An antibody approaching this site on the Ferroglobus insertion element protein faced a mixed chemical problem: a largely helical surface where long, positively charged arginines lay among small hydrophobic valines. Covering such a surface means burying the nonpolar side chains while leaving the charges either hydrated or paired. All structures and binding effects described here were computed, and none was tested experimentally.

The target sequence was: MMCPHCKSIKTVKMGCYHTKSGERRQRYKCKNCGRTFVLNPIKPRNYPEEFKEMVVKAVVREGVGVRQASRIFKLSPNTVTAWVREFSKKRPEK

The starting antibody Fv, numbered sequentially along each chain, was: VH: QVQLQESGPGLVKPSETLSLTCTVSGGSMIGYNYSWIRQPPGKGLEWIGYINYIGYTKYNPSLRSRVTISVDTSKNQFSLKLSSVTAADTAVYYCARRYILDDLPDEERFIWGQGTMVTVSS VL: DIQMTQSPSSLSASVGDRVTITCQASQDIDDNLNWYQQKPGKAPKLLIYDADSLFTGVPSRFSGSGSGTDFTFTISSLQPEDIATYYCQQDFNGRTTFGLGTKVDIK

Co-folded model of the target and the binder:
């Protein structure tokens, strides 16, 4: 593993961290320059939050059914259901 | 067991506002759409509109200028106001709720109230 | 708005007969079509939802079929307790339209 700062191959793994989307990313430390880095950050496997918000808005605000949303957005019905349930949990009962 | 019950005046004078409340007992209001439907004597069913659990509404376009539907989740209630009534607004008024997803048993997803007769007469 | 054309407006049949009622939507509504039974003085009762799904507790002689614009409701063997008015109802995109109803009587 080559350090992007000093080009040394003297690098070691130094644990992981979690992004805001919950993805694990492997951290490295360069033994030559002492800097830490993440090589080619792993892209989130999940959809962008703006897209999830669009799907949830269609179901909750516009009255689009789960099966219809699944077809429009090319998602499984289970994914649509999970995202809407996730939204509903963030709104405490009043 | 979840139940819906309509309440309000059975007699309303022409030009006044019809006001009804639907009380939801035995369950949470979260995750549902709440509708008002009416049926004039001897005629078919007419959808008035709905409100969802977060306050968004949709109304029948033919009634939209006179209709307000509201929800109070703290009281487990939603309500209908229909302004400027005439004899044509005489009907049985039903409230109903529908779950927005498909992951509950169907008897929990689709529930109607008993209906209440409202007469518009001078 | 989506219009629902329901036919016939009324029918009479004998006990044991097969009864068929149809609804046409003015546009494609996928399978977002429900069937209700209503007896005088009572709230409508849901029989079939999503075109062909039997509501819990509804007898198996009731069935529905169709998608898109053309829908059919069937009572395979009419019983005396099935005297009622039947309504189709679309709920595509949260908006609702009812058919005008079909009055079913026993002759």
């Amino acid at each position: 593993m080559m350090c992007p700062h000093c080009k040394s191959i003297k690098t070691v793994k130094m644990g992981c961290y979690h992004t805001k989307s919950g993805e694990r990313r492997q951290r490295y430390k360069c033994k030559n320059c002492g800097r830490t880095f993440v090589l080619n950050p792993i892209k989130p496997r999940n959809y962008p939050e703006e897209f999830k918000e669009m799907v949830v808005k269609a179901v909750v605000r516009e009255g689009v059914g789960v099966r219809q949303a699944s077809r429009i957005f090319k998602l499984s019905p289970n994914t649509v259901t999970a995202w809407v349930r996730e939204f509903s949990k963030k709104r405490p009962e009043k | 067991q979840v139940q819906l019950q309509e309440s309000g005046p059975g007699l309303v004078k022409p030009s006044e506002t019809l006001s009804l409340t639907c009380t939801v007992s035995g369950g949470s209001m979260i995750g549902y759409n709440y509708s008002w439907i009416r049926q004039p004597p001897g005629k078919g069913l007419e959808w008035i509109g709905y409100i969802n659990y977060i306050g968004y509404t949709k109304y029948n376009p033919s009634l939209r200028s006179r209709v307000t539907i509201s929800v109070d989740t703290s009281k487990n209630q939603f309500s209908l106001k229909l302004s400027s009534v005439t004899a044509a607004d005489t009907a049985v008024y039903y409230c109903a709720r529908r779950y927005i997803l498909d992951d509950l048993p169907d008897e929990e997803r689709f529930i109607w109230g008993q209906g209440t007769m409202v007469t518009v007469s001078s | 708005d989506i219009q629902m054309t329901q036919s016939p407006s009324s029918l009479s049949a004998s006990v044991g007969d097969r009864v068929t009622i149809t609804c046409q939507a003015s546009q494609d509504i996928d399978d977002n079509l429900n069937w209700y039974q209503q007896k005088p003085g009572k709230a409508p009762k849901l029989l079939i939802y999503d075109a062909d799904s039997l509501f819990t507790g509804v007898p198996s002689r009731f069935s529905g079929s169709g998608s898109g614009t053309d829908f059919t409701f069937t009572i395979s063997s009419l019983q005396p307790e099935d005297i009622a008015t039947y309504y189709c109802q679309q709920d595509f995109n949260g908006r609702t339209t009812f058919g005008l109803g079909t009055k079913v009587d026993i002759k």

At the outset, heavy-chain Leu101 in CDR-H3 rested against the target's Val66, Thr81, Val84 and Arg85, while CDR-H2 covered target Val60. Aspartates from both antibody chains formed salt bridges with target Arg67, Arg71 and Arg85. Each design was made from the best one so far, the incumbent, and compared with it.

The first design combined light-chain F92H and N93Y and was predicted to bind better. In CDR-L3, His92 kept little of the phenylalanine's contact with target Gln68, while Tyr93 exchanged a hydrogen bond to that glutamine for packing against target Val64. Covering the valine may have helped, but neither substitution could be credited alone. Both were carried forward.

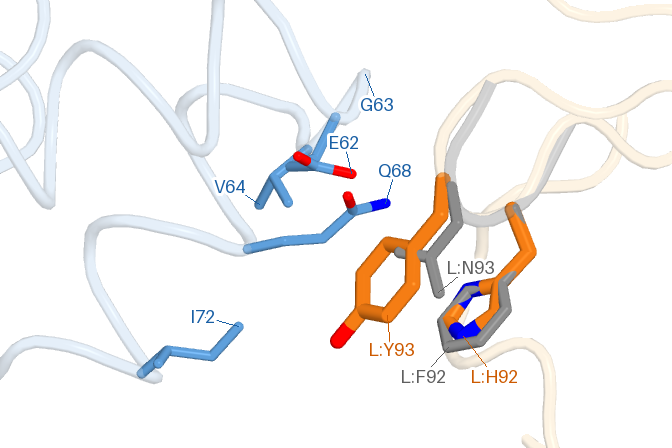
Light-chain F92H and N93Y are shown with old side chains in gray, new ones in orange and target residues, including Val64 and Gln68, in blue. Throughout, dashed lines are the polar contacts of just the one model drawn; some don't hold up in repeat predictions, and the text doesn't count them.

Heavy-chain I30E with light-chain Y93N left predicted binding about the same. In CDR-H1, Ile30 had only grazed the target, whereas Glu30 formed a salt bridge with target Arg91. Asn93 gave up target Val64 and recovered its hydrogen bond to Gln68. The new charge pair brought no net advantage in this combination, and the incumbent stayed.

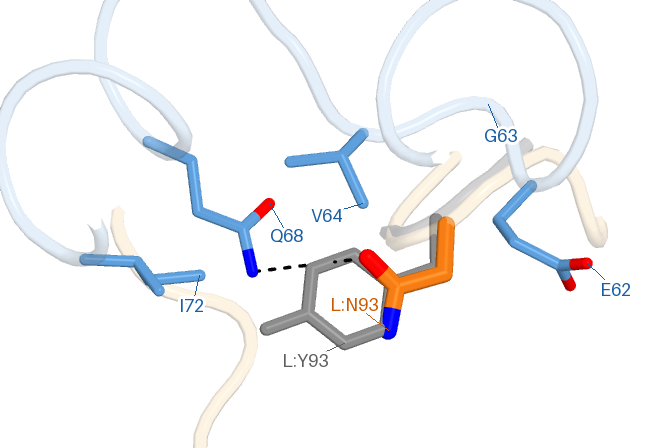
Light-chain Y93N is shown beside target Val64 and Gln68.

Light-chain D30E and Y93Q together were predicted to diminish binding. Glu30 in CDR-L1 preserved the salt bridge to target Arg71, and both new side chains contacted target Gln68. Packing against target Val64 disappeared, as did that between heavy-chain Asp103 and target Thr81. These contacts did not single out a cause, and the pair was dropped.

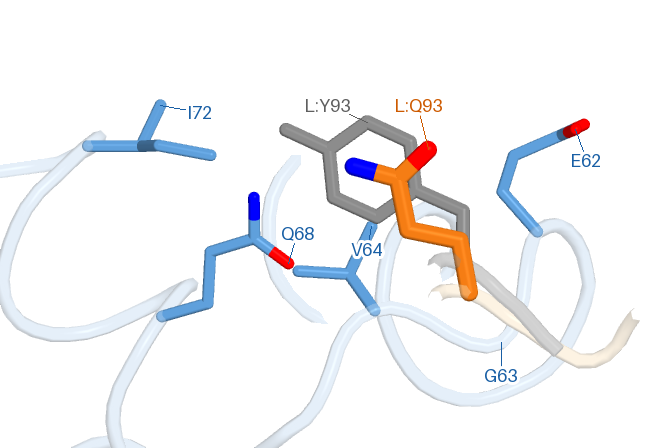
Light-chain Y93Q appears with target Val64, Gln68 and Ile72.

With heavy-chain G31L, the antibody was predicted to bind better. Glycine had made no steady contact, whereas leucine reached from CDR-H1 to target Ser88. Heavy-chain Tyr99 also gained a hydrogen bond to target Arg85, and heavy-chain Ile100 met target Val60, although other contacts lapsed, including heavy-chain Tyr53's hydrogen bond to target Ser88. Leucine plausibly filled unused space and shifted the neighboring loops. This design became the incumbent.

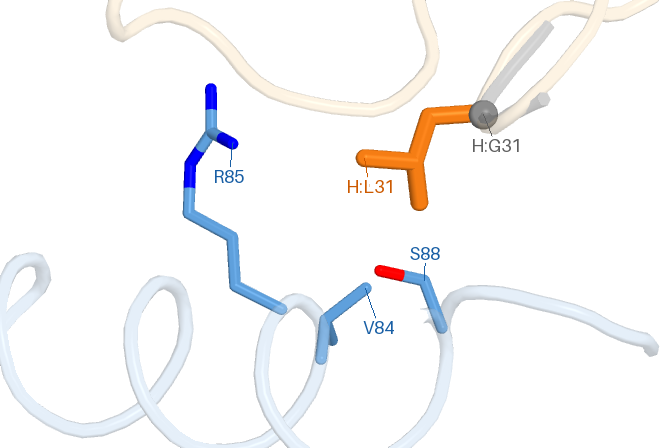
Heavy-chain G31L is drawn with target Val84, Arg85 and Ser88.

A design carrying heavy-chain Y56N and L101D was predicted to bind far worse and was discarded. Tyr56 had packed against and hydrogen-bonded to target Arg61, and Leu101 had covered target Val66, Thr81 and Val84. The new complex could not be modeled reliably, leaving its contacts unknown. Burying a carboxylate beside valines is generally costly, which made L101D the likelier culprit, though an unproven one.

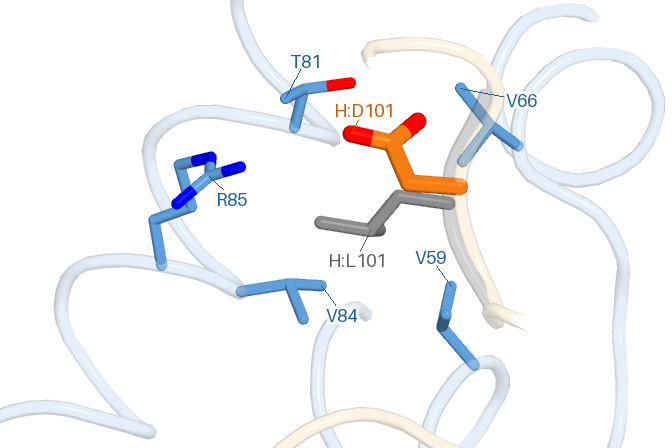
Heavy-chain L101D is overlaid on the earlier pose near target Val66, Thr81 and Val84.

Heavy-chain I100M plus L101A was predicted to diminish binding sharply. Met100 made a backbone hydrogen bond with target Val66 but lost isoleucine's contact with target Val60. Ala101 still touched target Val66 but no longer reached Thr81 or Val84. Contacts gained elsewhere apparently could not make up for the missing hydrophobic packing, and the incumbent remained.

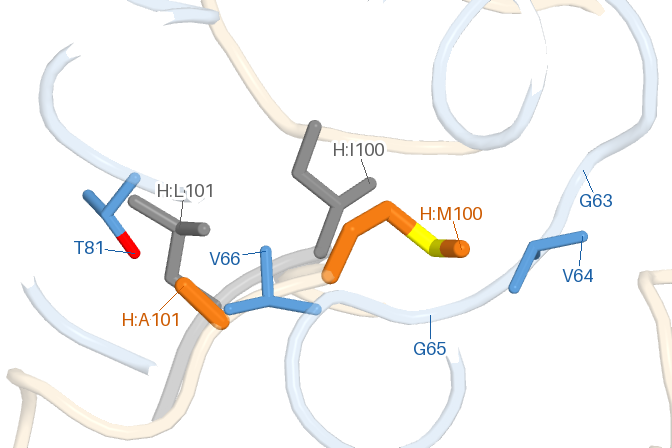
Heavy-chain I100M and L101A appear near target Val66 and Thr81, with the old binder overlaid on the new pose.

Pairing heavy-chain Y56F with light-chain D30T made little predicted difference. Phe56 lay against target Arg61 without tyrosine's hydrogen bond, and Thr30 surrendered the salt bridge to target Arg71. Either those polar contacts were worth little, or a new hydrogen bond from light-chain His92 to target Gln68 compensated. Neither substitution was kept.

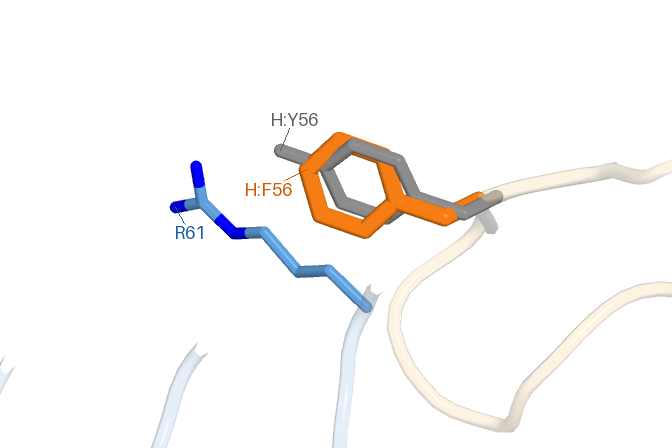
Heavy-chain Y56F is shown beside target Arg61.

Light-chain Y93N alone was predicted to bind about as well as the incumbent, which stayed. A hydrogen bond to target Gln68 replaced tyrosine's packing against Val64 and Gln68. The two arrangements seemed interchangeable here, a reason not to attribute the first design's gain simply to Tyr93.

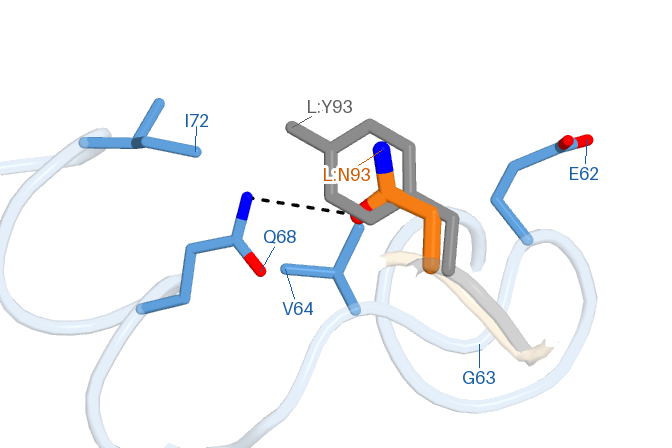
Light-chain Y93N is drawn with target Val64, Gln68 and Ile72.

Predicted binding was essentially unchanged by light-chain H92Y and Y93W. Tyr92 leaned on target Gln68, which histidine had only brushed, while Trp93 kept target Val64, left Gln68 and reached Met2 and Glu62. CDR-L3 appeared to accommodate larger rings without profiting from them, and they were not retained.

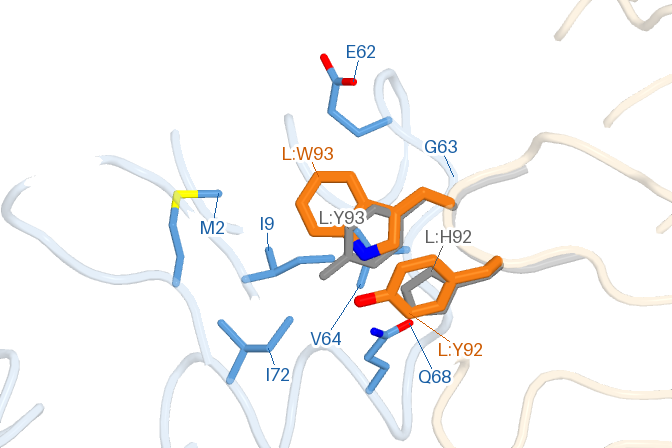
Light-chain H92Y and Y93W appear with target Met2, Glu62, Val64 and Gln68, with the old binder overlaid on the new pose.

Heavy-chain Y99K and D103Y gave a design predicted to bind far worse. Both original CDR-H3 residues had engaged target Arg85, Tyr99 through a hydrogen bond and Asp103 through a salt bridge. No trustworthy structure emerged, but removing a negative charge and adding a positive one near an arginine was a plausible source of harm. The pair was rejected.

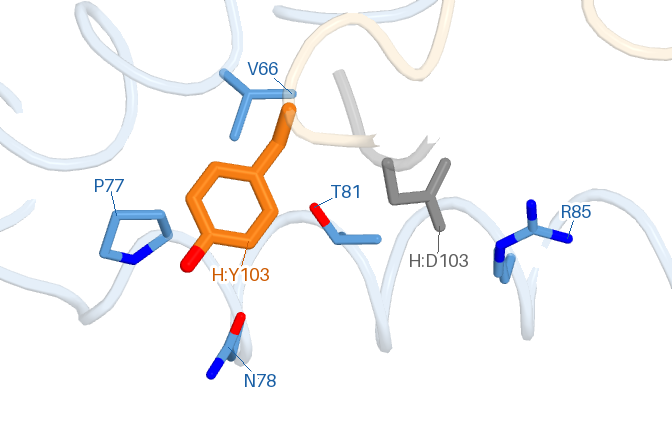
Heavy-chain D103Y is overlaid on the earlier pose near target Thr81 and Arg85.

Heavy-chain Y56M with K58H had no clear effect on predicted binding. Met56 preserved packing against target Arg61 but lost the hydrogen bond. His58 bonded to the backbone of target Arg61, whereas lysine had bonded to that of Glu62. This stretch of CDR-H2 seemed tolerant, and the incumbent stood.

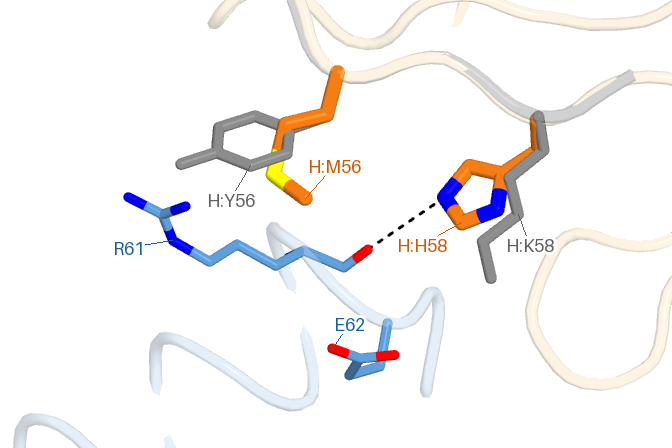
Heavy-chain Y56M and K58H are shown with target Arg61 and Glu62.

Together, heavy-chain D103T and light-chain Y93K were predicted to diminish binding greatly. Thr103 offered target Arg85 a hydrogen bond in place of a salt bridge, and Lys93 scarcely reached the surface tyrosine had covered. Heavy-chain Tyr99, Ile100 and Leu101 also lost contacts, suggesting a loosened CDR-H3. The design was set aside, with suspicion falling again on the loss of Asp103, although lysine could have contributed.

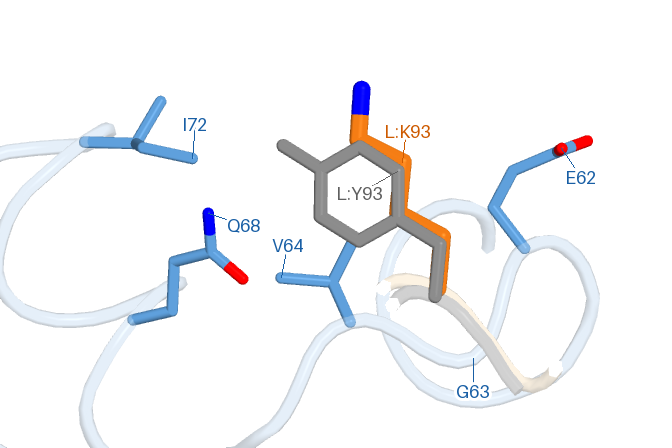
Light-chain Y93K appears with target Glu62, Gly63 and Val64.

Heavy-chain N52S and I54D were predicted to boost binding. Ser52 rested against target Val60 instead of hydrogen-bonding to its backbone. Ile54 had touched that valine, whereas Asp54 formed a salt bridge with target Arg61. Nearby, heavy-chain Tyr50 gained a hydrogen bond to the backbone of target Arg61, and heavy-chain Tyr56 gained one to target Glu62. Pairing the arginine may have driven the gain, but the substitutions were not separated. Both entered the incumbent.

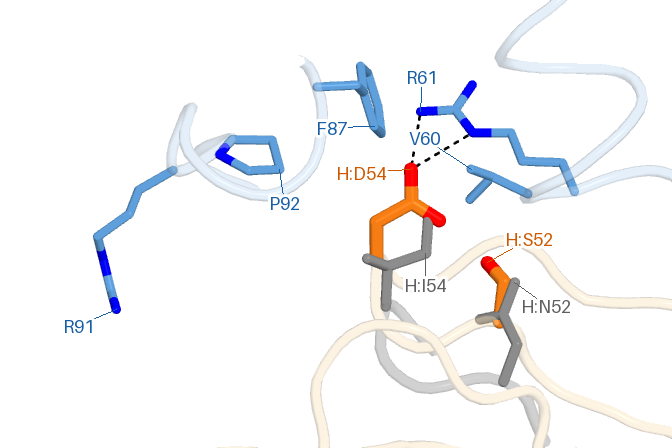
Heavy-chain N52S and I54D are drawn with target Val60 and Arg61.

On this background, heavy-chain Y56F left predicted binding about level and was not adopted. The ring still lay against target Arg61 and Glu62, but the hydrogen bond to Glu62 was gone, implying that the hydroxyl added little.

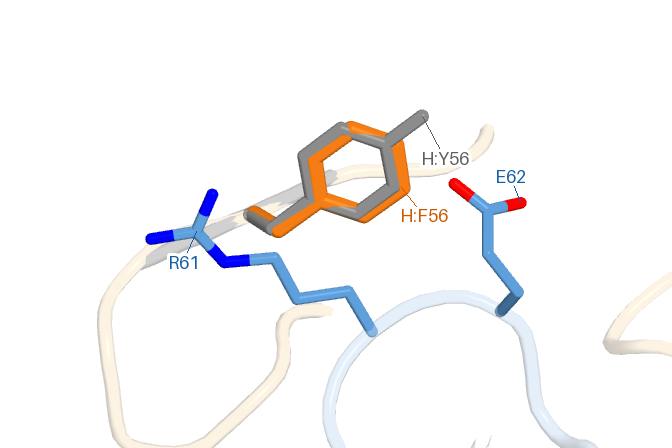
Heavy-chain Y56F appears with target Arg61 and Glu62.

The design with heavy-chain L31I and light-chain D30Y was predicted to bind worse and was dropped. Ile31 still touched target Ser88, while Tyr30 packed against target Arg71 in place of the salt bridge. Because that bridge had been lost earlier without a net penalty, tyrosine's bulk or isoleucine's branching may also have mattered.

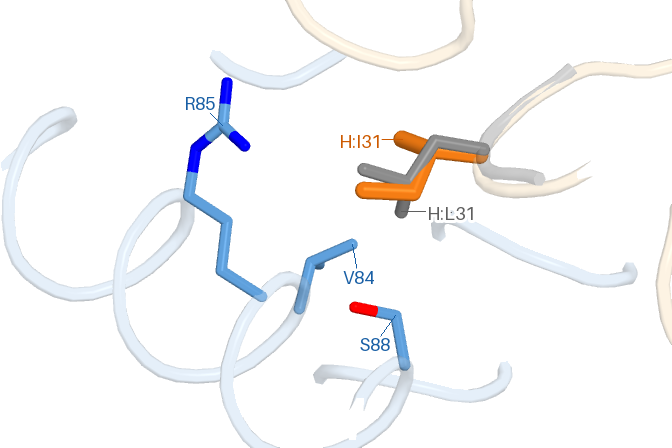
Heavy-chain L31I is shown near target Val84, Arg85 and Ser88, with the old binder overlaid on the new pose.

Heavy-chain I30L was predicted to bind much like the incumbent and did not replace it. Both side chains merely skimmed target Ser88, consistent with a peripheral position.

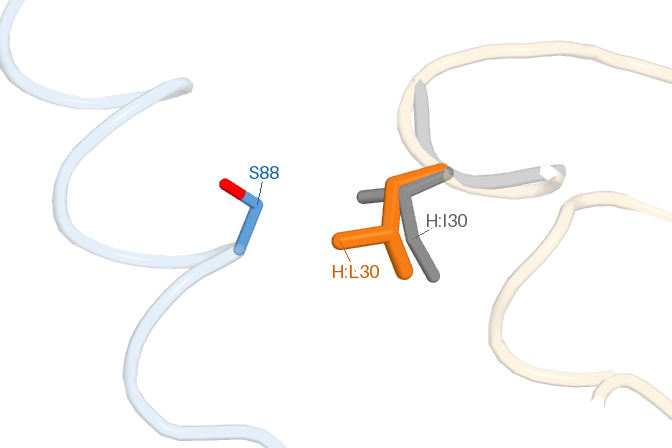
Heavy-chain I30L is drawn beside target Ser88.

The best design overall carried heavy-chain G31L, N52S and I54D with light-chain F92H and N93Y. It was predicted to bind far better than the starting antibody, and its interface was modeled with confidence.

Its sequence was: VH: QVQLQESGPGLVKPSETLSLTCTVSGGSMILYNYSWIRQPPGKGLEWIGYISYDGYTKYNPSLRSRVTISVDTSKNQFSLKLSSVTAADTAVYYCARRYILDDLPDEERFIWGQGTMVTVSS VL: DIQMTQSPSSLSASVGDRVTITCQASQDIDDNLNWYQQKPGKAPKLLIYDADSLFTGVPSRFSGSGSGTDFTFTISSLQPEDIATYYCQQDHYGRTTFGLGTKVDIK

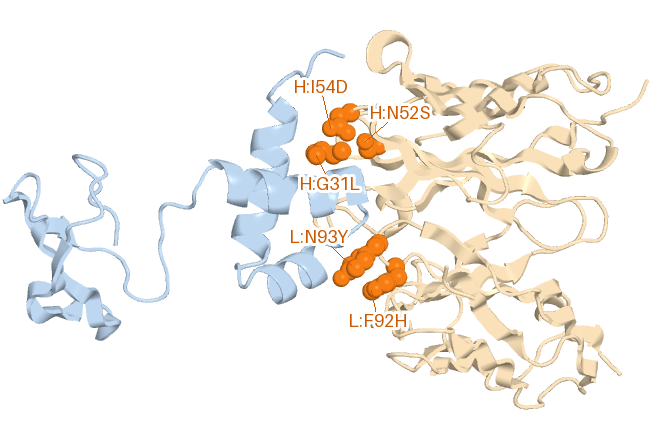
The whole complex shows the target in pale blue, the antibody in pale orange and the side chains that differ from the start as orange spheres.

For this target, the predictions favored hydrophobic packing flanked by acidic partners for the arginines. The packing came from heavy-chain Leu101 over target Val66, Thr81 and Val84, heavy-chain Ile100 at target Val60, and heavy-chain Leu31 at target Ser88, the only gain traced to a single substitution. The favored polar arrangement placed heavy-chain Asp103 and Tyr99 at target Arg85, and heavy-chain Asp54, accompanied by Ser52, at target Arg61. Light-chain Asp31 and Asp30 paired with target Arg67 and Arg71, though the former was never varied and the latter appeared replaceable by threonine.

Heavy-chain positions 30, 56 and 58 and light-chain positions 92 and 93 allowed some latitude, but designs containing glutamine or lysine at light-chain 93, or glutamate or tyrosine at light-chain 30, were predicted to bind worse. Above all, the predictions argued against shrinking or charging heavy-chain Leu101 and against removing the charge of heavy-chain Asp103, although each of these warnings rested on paired substitutions.